Researcher: This site on eukaryotic translation initiation factor 2D from Schizaphis graminum mixes nonpolar and aromatic side chains with lysines and a glutamate. How does a 65-residue minibinder cover the greasy parts while accommodating the charges?

The target is: MHRTEISVLNTDTKKNLKKKINNIEMTVNNRSGNKKVTLVNNLELYGVDVLKFSKECQHGVAASTTINDIPNAQNRQVQIQGSQVPFVYKLLTDQYKIPAKFIRGHETYIKKQKK

The starting binder is: MKSKAEIIKEEITDRIWAIFMFIIDYLNNKDDPLEQFIFILKRMFILLKSLIEEYIKALKKEKQQ

In silico complex, binder last:
């Protein structure tokens, strides 16, 4: 009964008042057991053409790529076979000149590799 | 069901909002390099222009039925 009181006050109201641009998100997920994929979100918000970006990744890491649609939106997700965060991060910061403060997922990946 | 033109219009609105927030972020964090800001901003407008062109094409097709 009282679980609802805390959730409503903290989540629904505060999420609707965001006042800054969303970060580019890089995530590595497991697919079909031990196979991995890299997901990259919010590229188009930073002026990145996802068709061009997808081809650059495909050729750069020699892996298949897919562009995933989000229903009722043009904010698409790029999916790359394998664990490709270092390549994606370098492409975004070097070629696309996107500051690290707008990119999430690199620190999490680096910490995991040190352990 | 939303038409193709309505979907594109909503994305244009989201892109305009993103450009606005990006500019506000720069104005509030003047340590960021101007050349990097302009480079990204130009790219955001290039994609916005392309999206507006697609919107106009979608409207013309709906008018022709």
């Amino acid at each position: 009964m009282h679980r609802t009181e805390i959730s409503v006050l903290n989540t629904d109201t505060k999420k609707n008042l965001k006042k800054k641009i969303n970060n580019i998100e890089m995530t590595v997920n497991n697919r079909s057991g031990n196979k991995k994929v890299t997901l990259v979100n919010n590229l188009e918000l930073y002026g990145v053409d996802v068709l061009k970006f997808s081809k650059e990744c495909q050729h750069g890491v020699a892996a298949s790529t897919t562009i995933n649609d989000i229903p009722n939106a043009q904010n698409r997700q790029v999916q790359i076979q394998g664990s490709q965060v270092p390549f994606v991060y370098k492409l975004l910061t070097d070629q696309y000149k996107i500051p690290a403060k707008f990119i999430r997922g690199h620190e999490t990946y680096i910490k995991k590799q040190k352990k | 069901m939303k038409s193709k033109a309505e979907i594109i219009k909503e994305e244009i609105t989201d892109r305009i909002w993103a450009i606005f927030m990006f500019i506000i972020d720069y104005l509030n964090n003047k340590d960021d390099p101007l050349e990097q800001f302009i480079f990204i901003l130009k790219r955001m407008f290039i994609l916005l222009k392309s999206l507006i062109e697609e919107y106009i094409k979608a409207l013309k097709k709906e008018k022709q039925q």

Modeller: It lays two helices and their connecting loop against the site. Every structure and outcome here comes from computation, with nothing measured. Each mutant is compared with the baseline, the best design so far.

Researcher: What's the predicted binding verdict on L47H?

Modeller: Binder L47, in helix 2, rests against target G47 and V48. The prediction is unfavorable: weaker binding. No reliable pose emerges, but histidine may be too polar for this spot.

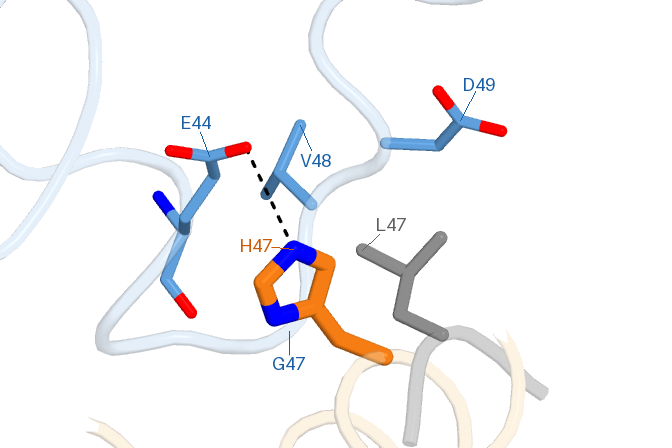
Binder L47H near target E44, G47, V48 and D49, with the old side chain gray, the new one orange and target residues blue. Each close-up shows one of several predicted models, with close polar atoms joined by dashes; the text goes by what most predictions agree on, which may be fewer bonds.

Researcher: True or false: L47Y strengthens predicted binding.

Modeller: This replaces the same leucine beside target G47 and V48. False; modelled binding gets weaker. The placement is uncertain, though a bulky ring might fit poorly.

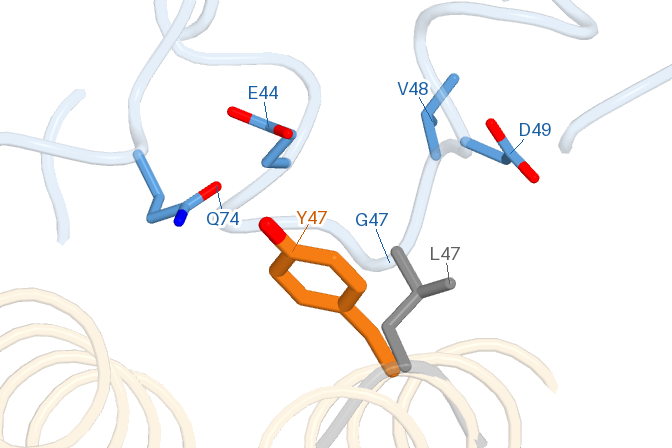
Binder L47Y laid onto the earlier pose, near target E44, G47, V48, D49 and Q74.

Researcher: How does L47V affect recognition of the target?

Modeller: Valine keeps the side chain facing target G47 and V48 nonpolar. Predicted recognition suffers, with no dependable pose. Together, these swaps suggest that leucine's reach and shape both matter.

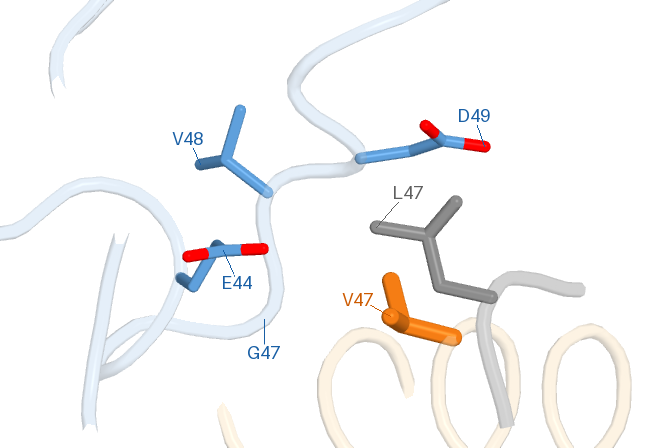
Binder L47V near target E44, G47, V48 and D49.

Researcher: Would I8V/Q36M be expected to mature affinity?

Modeller: Binder I8, in helix 1, has no consistent target contact. Binder Q36, in helix 2, hydrogen-bonds to the target's K97 backbone and touches K97 and P99. No, computed affinity erodes, and the pose is unresolved. Methionine cannot reproduce glutamine's hydrogen bonding, but either swap could be responsible.

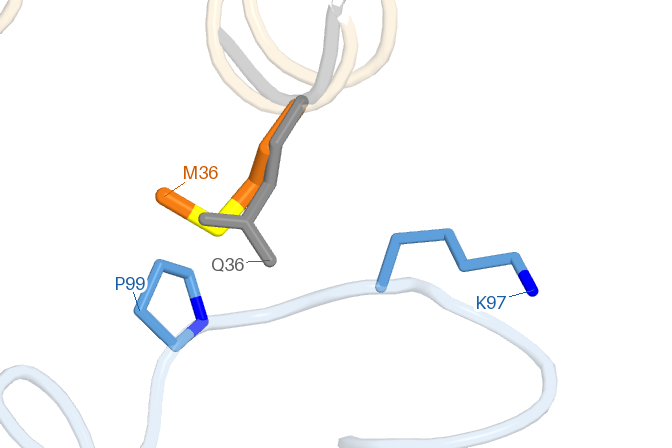
Binder Q36M laid onto the earlier pose, near target K97 and P99.

Researcher: What's the verdict on R15T?

Modeller: Binder R15, in helix 1, lies against target E44 and forms a salt bridge with it. Unfavorable: weaker predicted binding. There is no trustworthy pose, but short threonine plausibly gives up the bridge without supplying much packing.

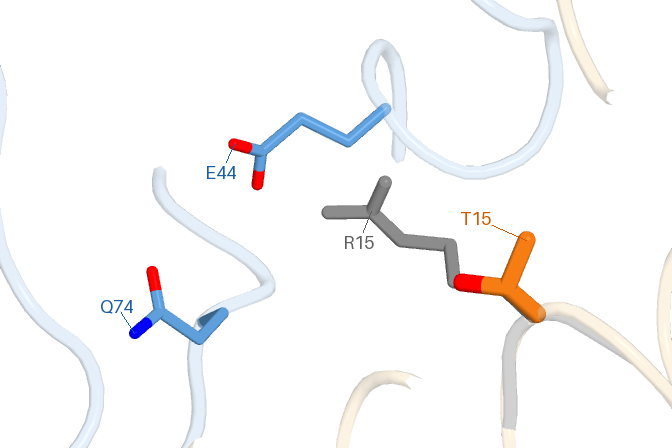
Binder R15T laid onto the earlier pose, near target E44 and Q74.

Researcher: True or false: M44I strengthens modelled binding.

Modeller: Binder M44, in helix 2, leans on target Y46. False; predicted binding weakens, leaving no clear arrangement. Branched isoleucine may be unable to follow the ring as flexible methionine can.

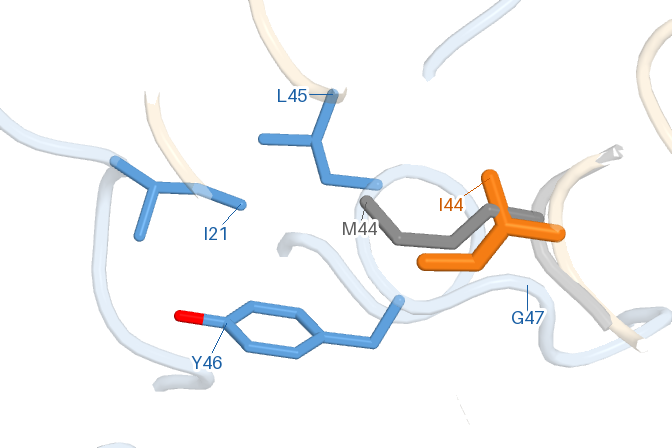
Binder M44I laid onto the earlier pose, near target I21, L45, Y46 and G47.

Researcher: Could you help me understand what I40M does to recognition?

Modeller: Binder I40, in helix 2, meets target I98. Computed recognition suffers. Without a reliable pose, I can only infer that isoleucine's compact shape fits better. The starting design remains the baseline.

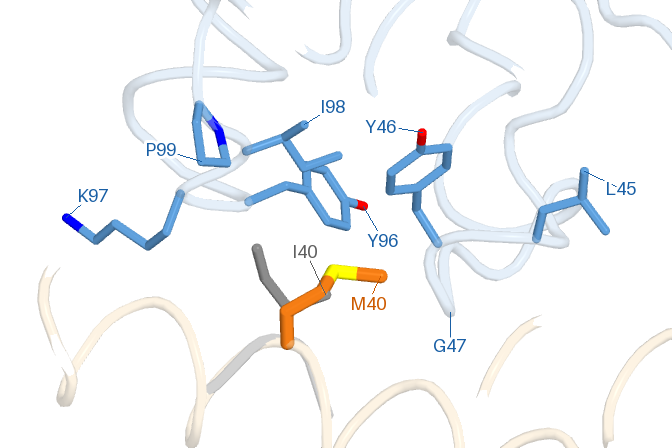
Binder I40M laid onto the earlier pose, near target residues including Y46, K97 and I98.

Researcher: Would W17E count as affinity-maturing in the predictions?

Modeller: Binder W17, in helix 1, makes no sustained contact with the target. Yes, predicted affinity rises greatly, and this becomes the baseline. The glutamate has no steady partner either, so contacts don't explain the gain. Removing a large hydrophobe, or adding negative charge near a lysine-rich site, might help.

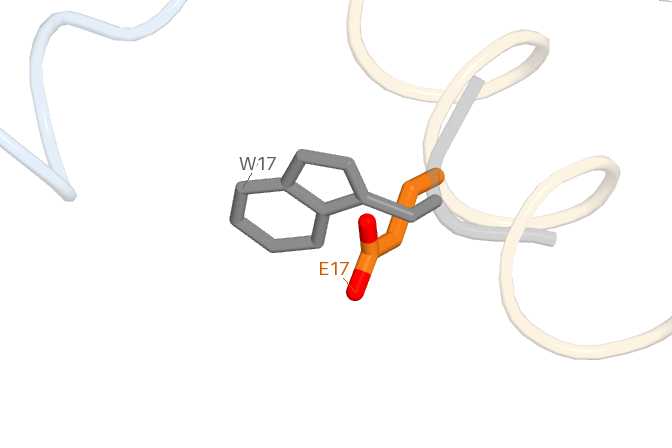
Binder W17E, with no target residue close enough to be drawn.

Researcher: What's the verdict on Q36R?

Modeller: In this baseline, binder Q36 touches target K97. Strongly unfavorable: much weaker predicted binding. The binder adopts a different pose, with arginine against target I21 and F102, hydrogen-bonding to target N23, Y46 and the backbones of N22 and K101. A long cation may be unwelcome among the lysines around its original location.

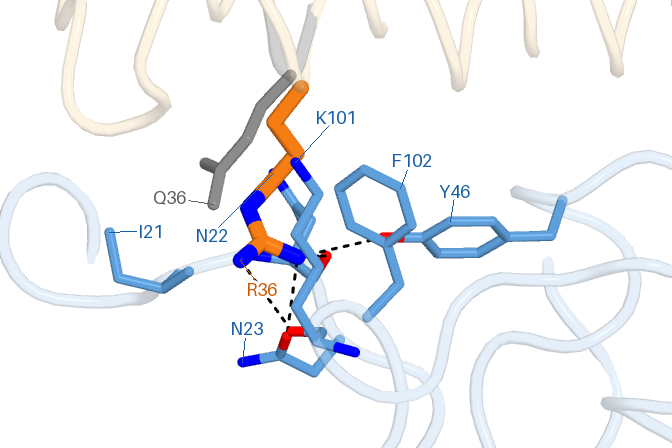
Binder Q36R, with the old binder laid onto the new pose, near target I21, N22, N23, Y46, K101 and F102.

Researcher: True or false: M21S strengthens computed binding.

Modeller: Binder M21, in helix 1, covers target K19, K20 and I21. False; predicted binding gets weaker. The pose changes, and serine only grazes target Q74. It probably offers too little nonpolar surface for the target's isoleucine and the hydrocarbon stems of its lysines.

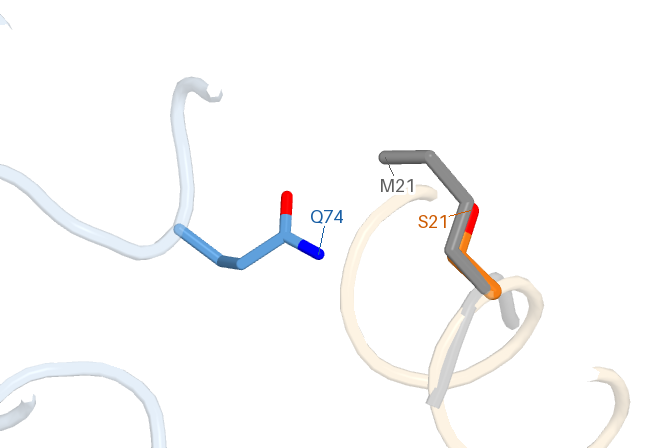
Binder M21S, with the old binder laid onto the new pose, near target Q74.

Researcher: I wonder how R43E affects recognition.

Modeller: Binder R43, in helix 2, hydrogen-bonds to the target backbone at Y46, G47 and Y96, and nestles against G47 and Y96. Predicted recognition suffers badly, with no credible pose. Arginine can donate hydrogen bonds to backbone carbonyls and glutamate cannot, which likely removes an anchor.

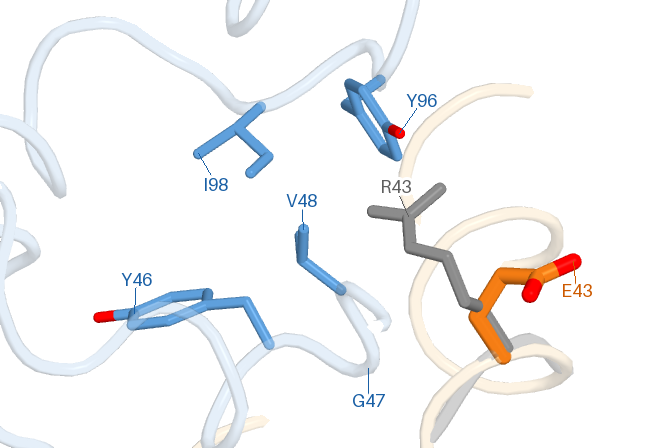
Binder R43E laid onto the earlier pose, near target Y46, G47, V48, Y96 and I98.

Researcher: Would E11R be expected to mature affinity?

Modeller: Binder E11, in helix 1, sits against target Q74. Yes, modelled affinity improves, and E11R joins W17E in the baseline. The arginine forms a salt bridge with target D69, a plausible source of the gain.

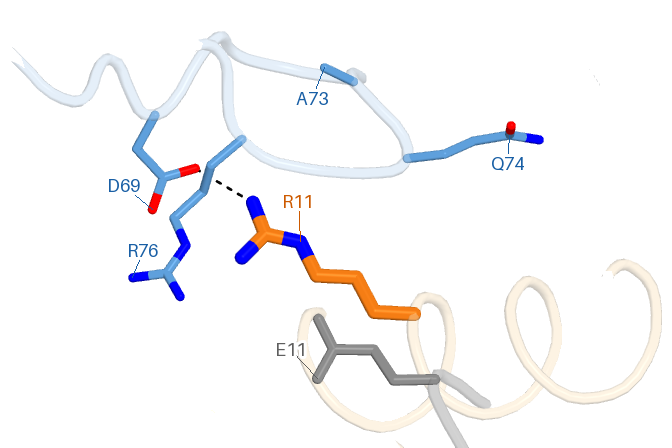
Binder E11R near target D69, A73, Q74 and R76.

Researcher: What's the verdict on Q36D?

Modeller: Binder Q36 now touches target K97 and P99 and hydrogen-bonds to the K97 backbone. Very unfavorable: far weaker computed binding. In a shifted pose, aspartate forms a salt bridge with target K101 and meets F102. Contacts appear elsewhere, but the bridges from binder R11 and E17 to target D69 and K19 disappear. Given the methionine and arginine mutants too, glutamine's length and neutral amide seem well suited here.

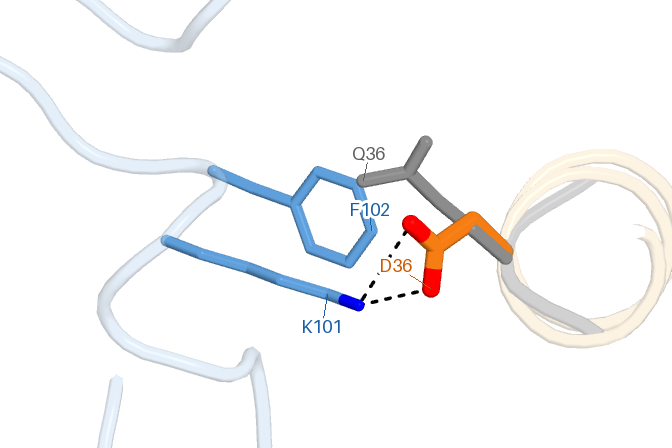
Binder Q36D, with the old binder laid onto the new pose, near target K101 and F102.

Researcher: True or false: M44Q strengthens predicted binding.

Modeller: This replaces the binder methionine lying on target Y46. False; modelled binding gets much weaker. Glutamine hydrogen-bonds to the backbone of target E44 and L45, while the pose shifts and the bridges to target D69 and K19 break. Alongside M44I, this suggests a need for both flexibility and nonpolar character.

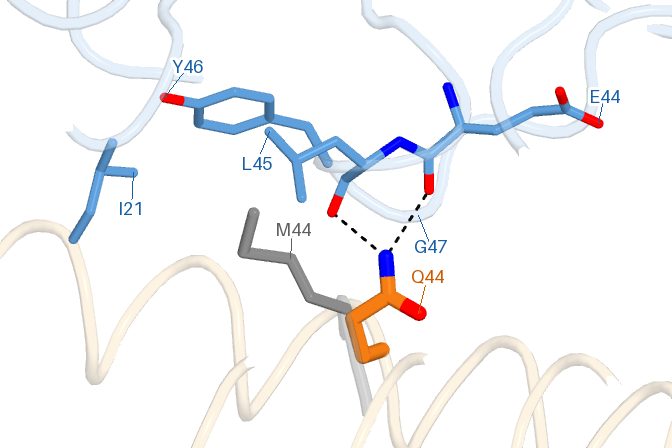
Binder M44Q near target I21, E44, L45, Y46 and G47.

Researcher: What effect does F22H have on recognition?

Modeller: Binder F22, in helix 1, presses against target F102. Predicted recognition suffers greatly. Histidine merely brushes target N22 as the binder moves, trading the bridge to target D69 for others to K20 and K101. The nonpolar contact between the phenyl rings probably helps hold the binder in register.

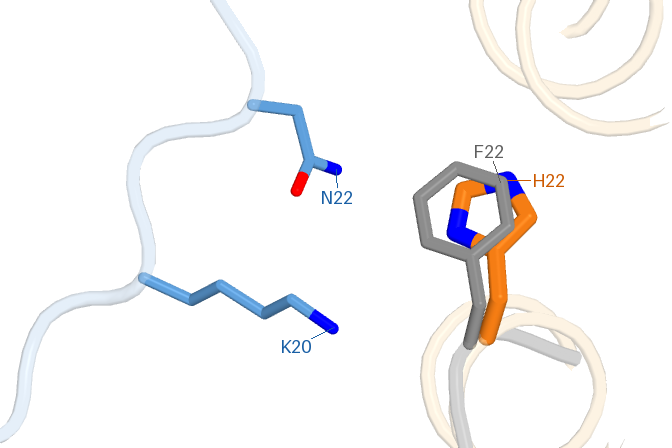
Binder F22H, with the old binder laid onto the new pose, near target K20 and N22.

Researcher: Would F39N mature the modelled affinity?

Modeller: Binder F39, in helix 2, lies on target Y96 and K97. No, predicted affinity stays about flat, so the baseline keeps phenylalanine. Asparagine finds no lasting partner and some other contacts lapse, but binder I40 and L47 pick up target Y46 and E44, respectively, perhaps compensating.

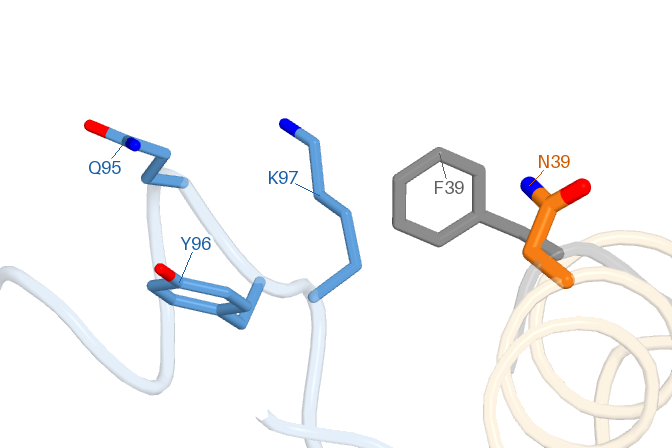
Binder F39N near target Q95, Y96 and K97.

Researcher: What's the verdict on R15L?

Modeller: Binder R15 currently touches target E44 and L45, with a salt bridge to E44. Favorable: stronger predicted binding, so the swap enters the baseline. Leucine rests on target L45, while binder R11 switches its bridge from target D69 to E44. Leucine likely packs better than threonine, though the R15T mutant also lacks R11 to take over that bridge.

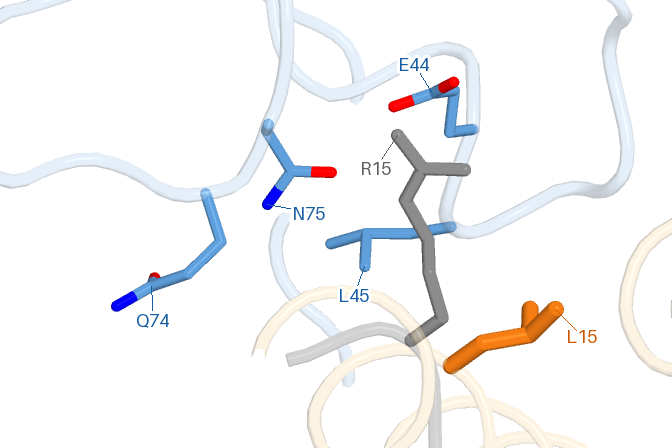
Binder R15L near target E44, L45, Q74 and N75.

Researcher: True or false: M21L/D32E strengthens computed binding.

Modeller: Binder M21 now touches target K20 and I21, and binder D32, in the loop, forms a salt bridge with target K101. True, predicted binding improves, and both swaps carry forward. Leucine contacts target K19 and I21, and glutamate meets target P99. Binder D31 takes over the bridge to target K101, and binder E17 pairs with target K19 again. Packing and charge pairing may both contribute, but neither swap is tested alone.

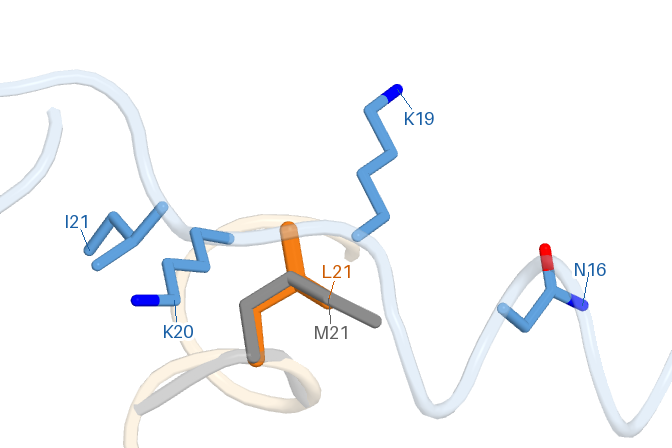
Binder M21L near target N16, K19, K20 and I21.

Researcher: Can you explain how L21A/N29Q affects recognition?

Modeller: Binder L21 touches target K19 and I21, while binder N29, also in helix 1, skims target K101. Modelled recognition suffers, so the baseline stands. Alanine keeps target I21 but loses K19, and glutamine still only skims K101. Reduced packing would agree with M21S, although the paired swaps leave the cause uncertain.

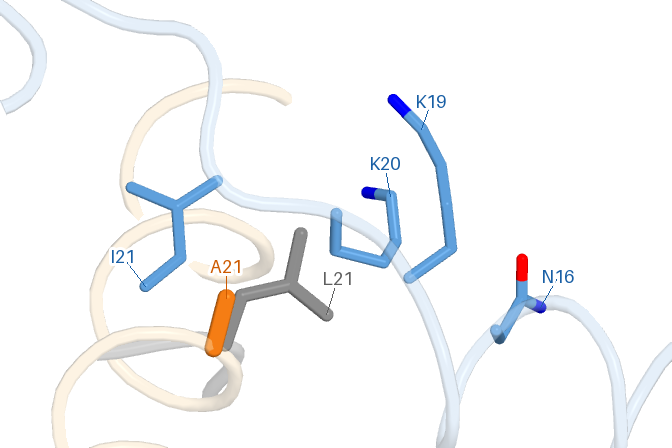
Binder L21A near target N16, K19, K20 and I21.

Researcher: Which design comes out best overall?

Modeller: The one carrying E11R/R15L/W17E/M21L/D32E. It is predicted to bind far better than the start, with a confidently modelled interface.

Its sequence is: MKSKAEIIKERITDLIEAIFLFIIDYLNNKDEPLEQFIFILKRMFILLKSLIEEYIKALKKEKQQ

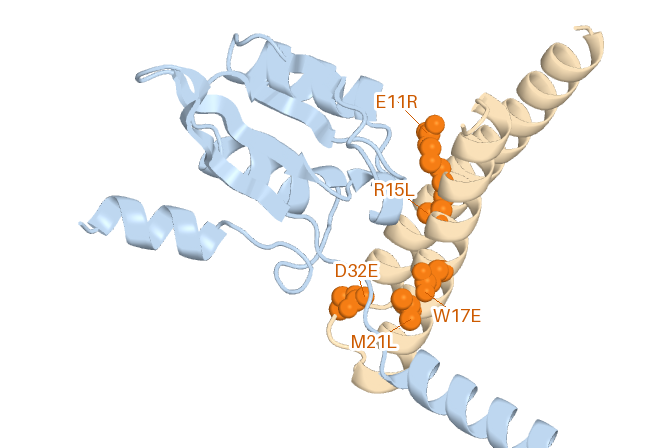
The whole final complex, with the target pale blue, the binder pale orange and side chains that differ from the start as orange spheres.

Researcher: So what does this target want from a binder?

Modeller: The predictions favor closely fitted nonpolar side chains: binder F22 against target F102, flexible M44 against target Y46, I40 by target K97, and L47 by target G47. The best design also sets binder L15 on target L45 and binder L21 on target K19 and I21. Binder F39 appears more negotiable.

They also favor hydrogen bonds to the target's backbone, from binder R43 to target Y46 and Y96, and from binder Q36 to target K97. Complementary charges surround these: binder R11 for target E44, binder E17 for target K19, and binder D25 and D31 for target K101.

On the binder, the predictions argue against tryptophan at 17, small residues at 21, histidine at 22, either charge at 36 and an acid at 43. Even the conservative swaps tried at 40, 44 and 47 fare worse. A new salt bridge or hydrogen bond is no guarantee of progress, since every mutant that gains one in a displaced pose is predicted to bind much more weakly.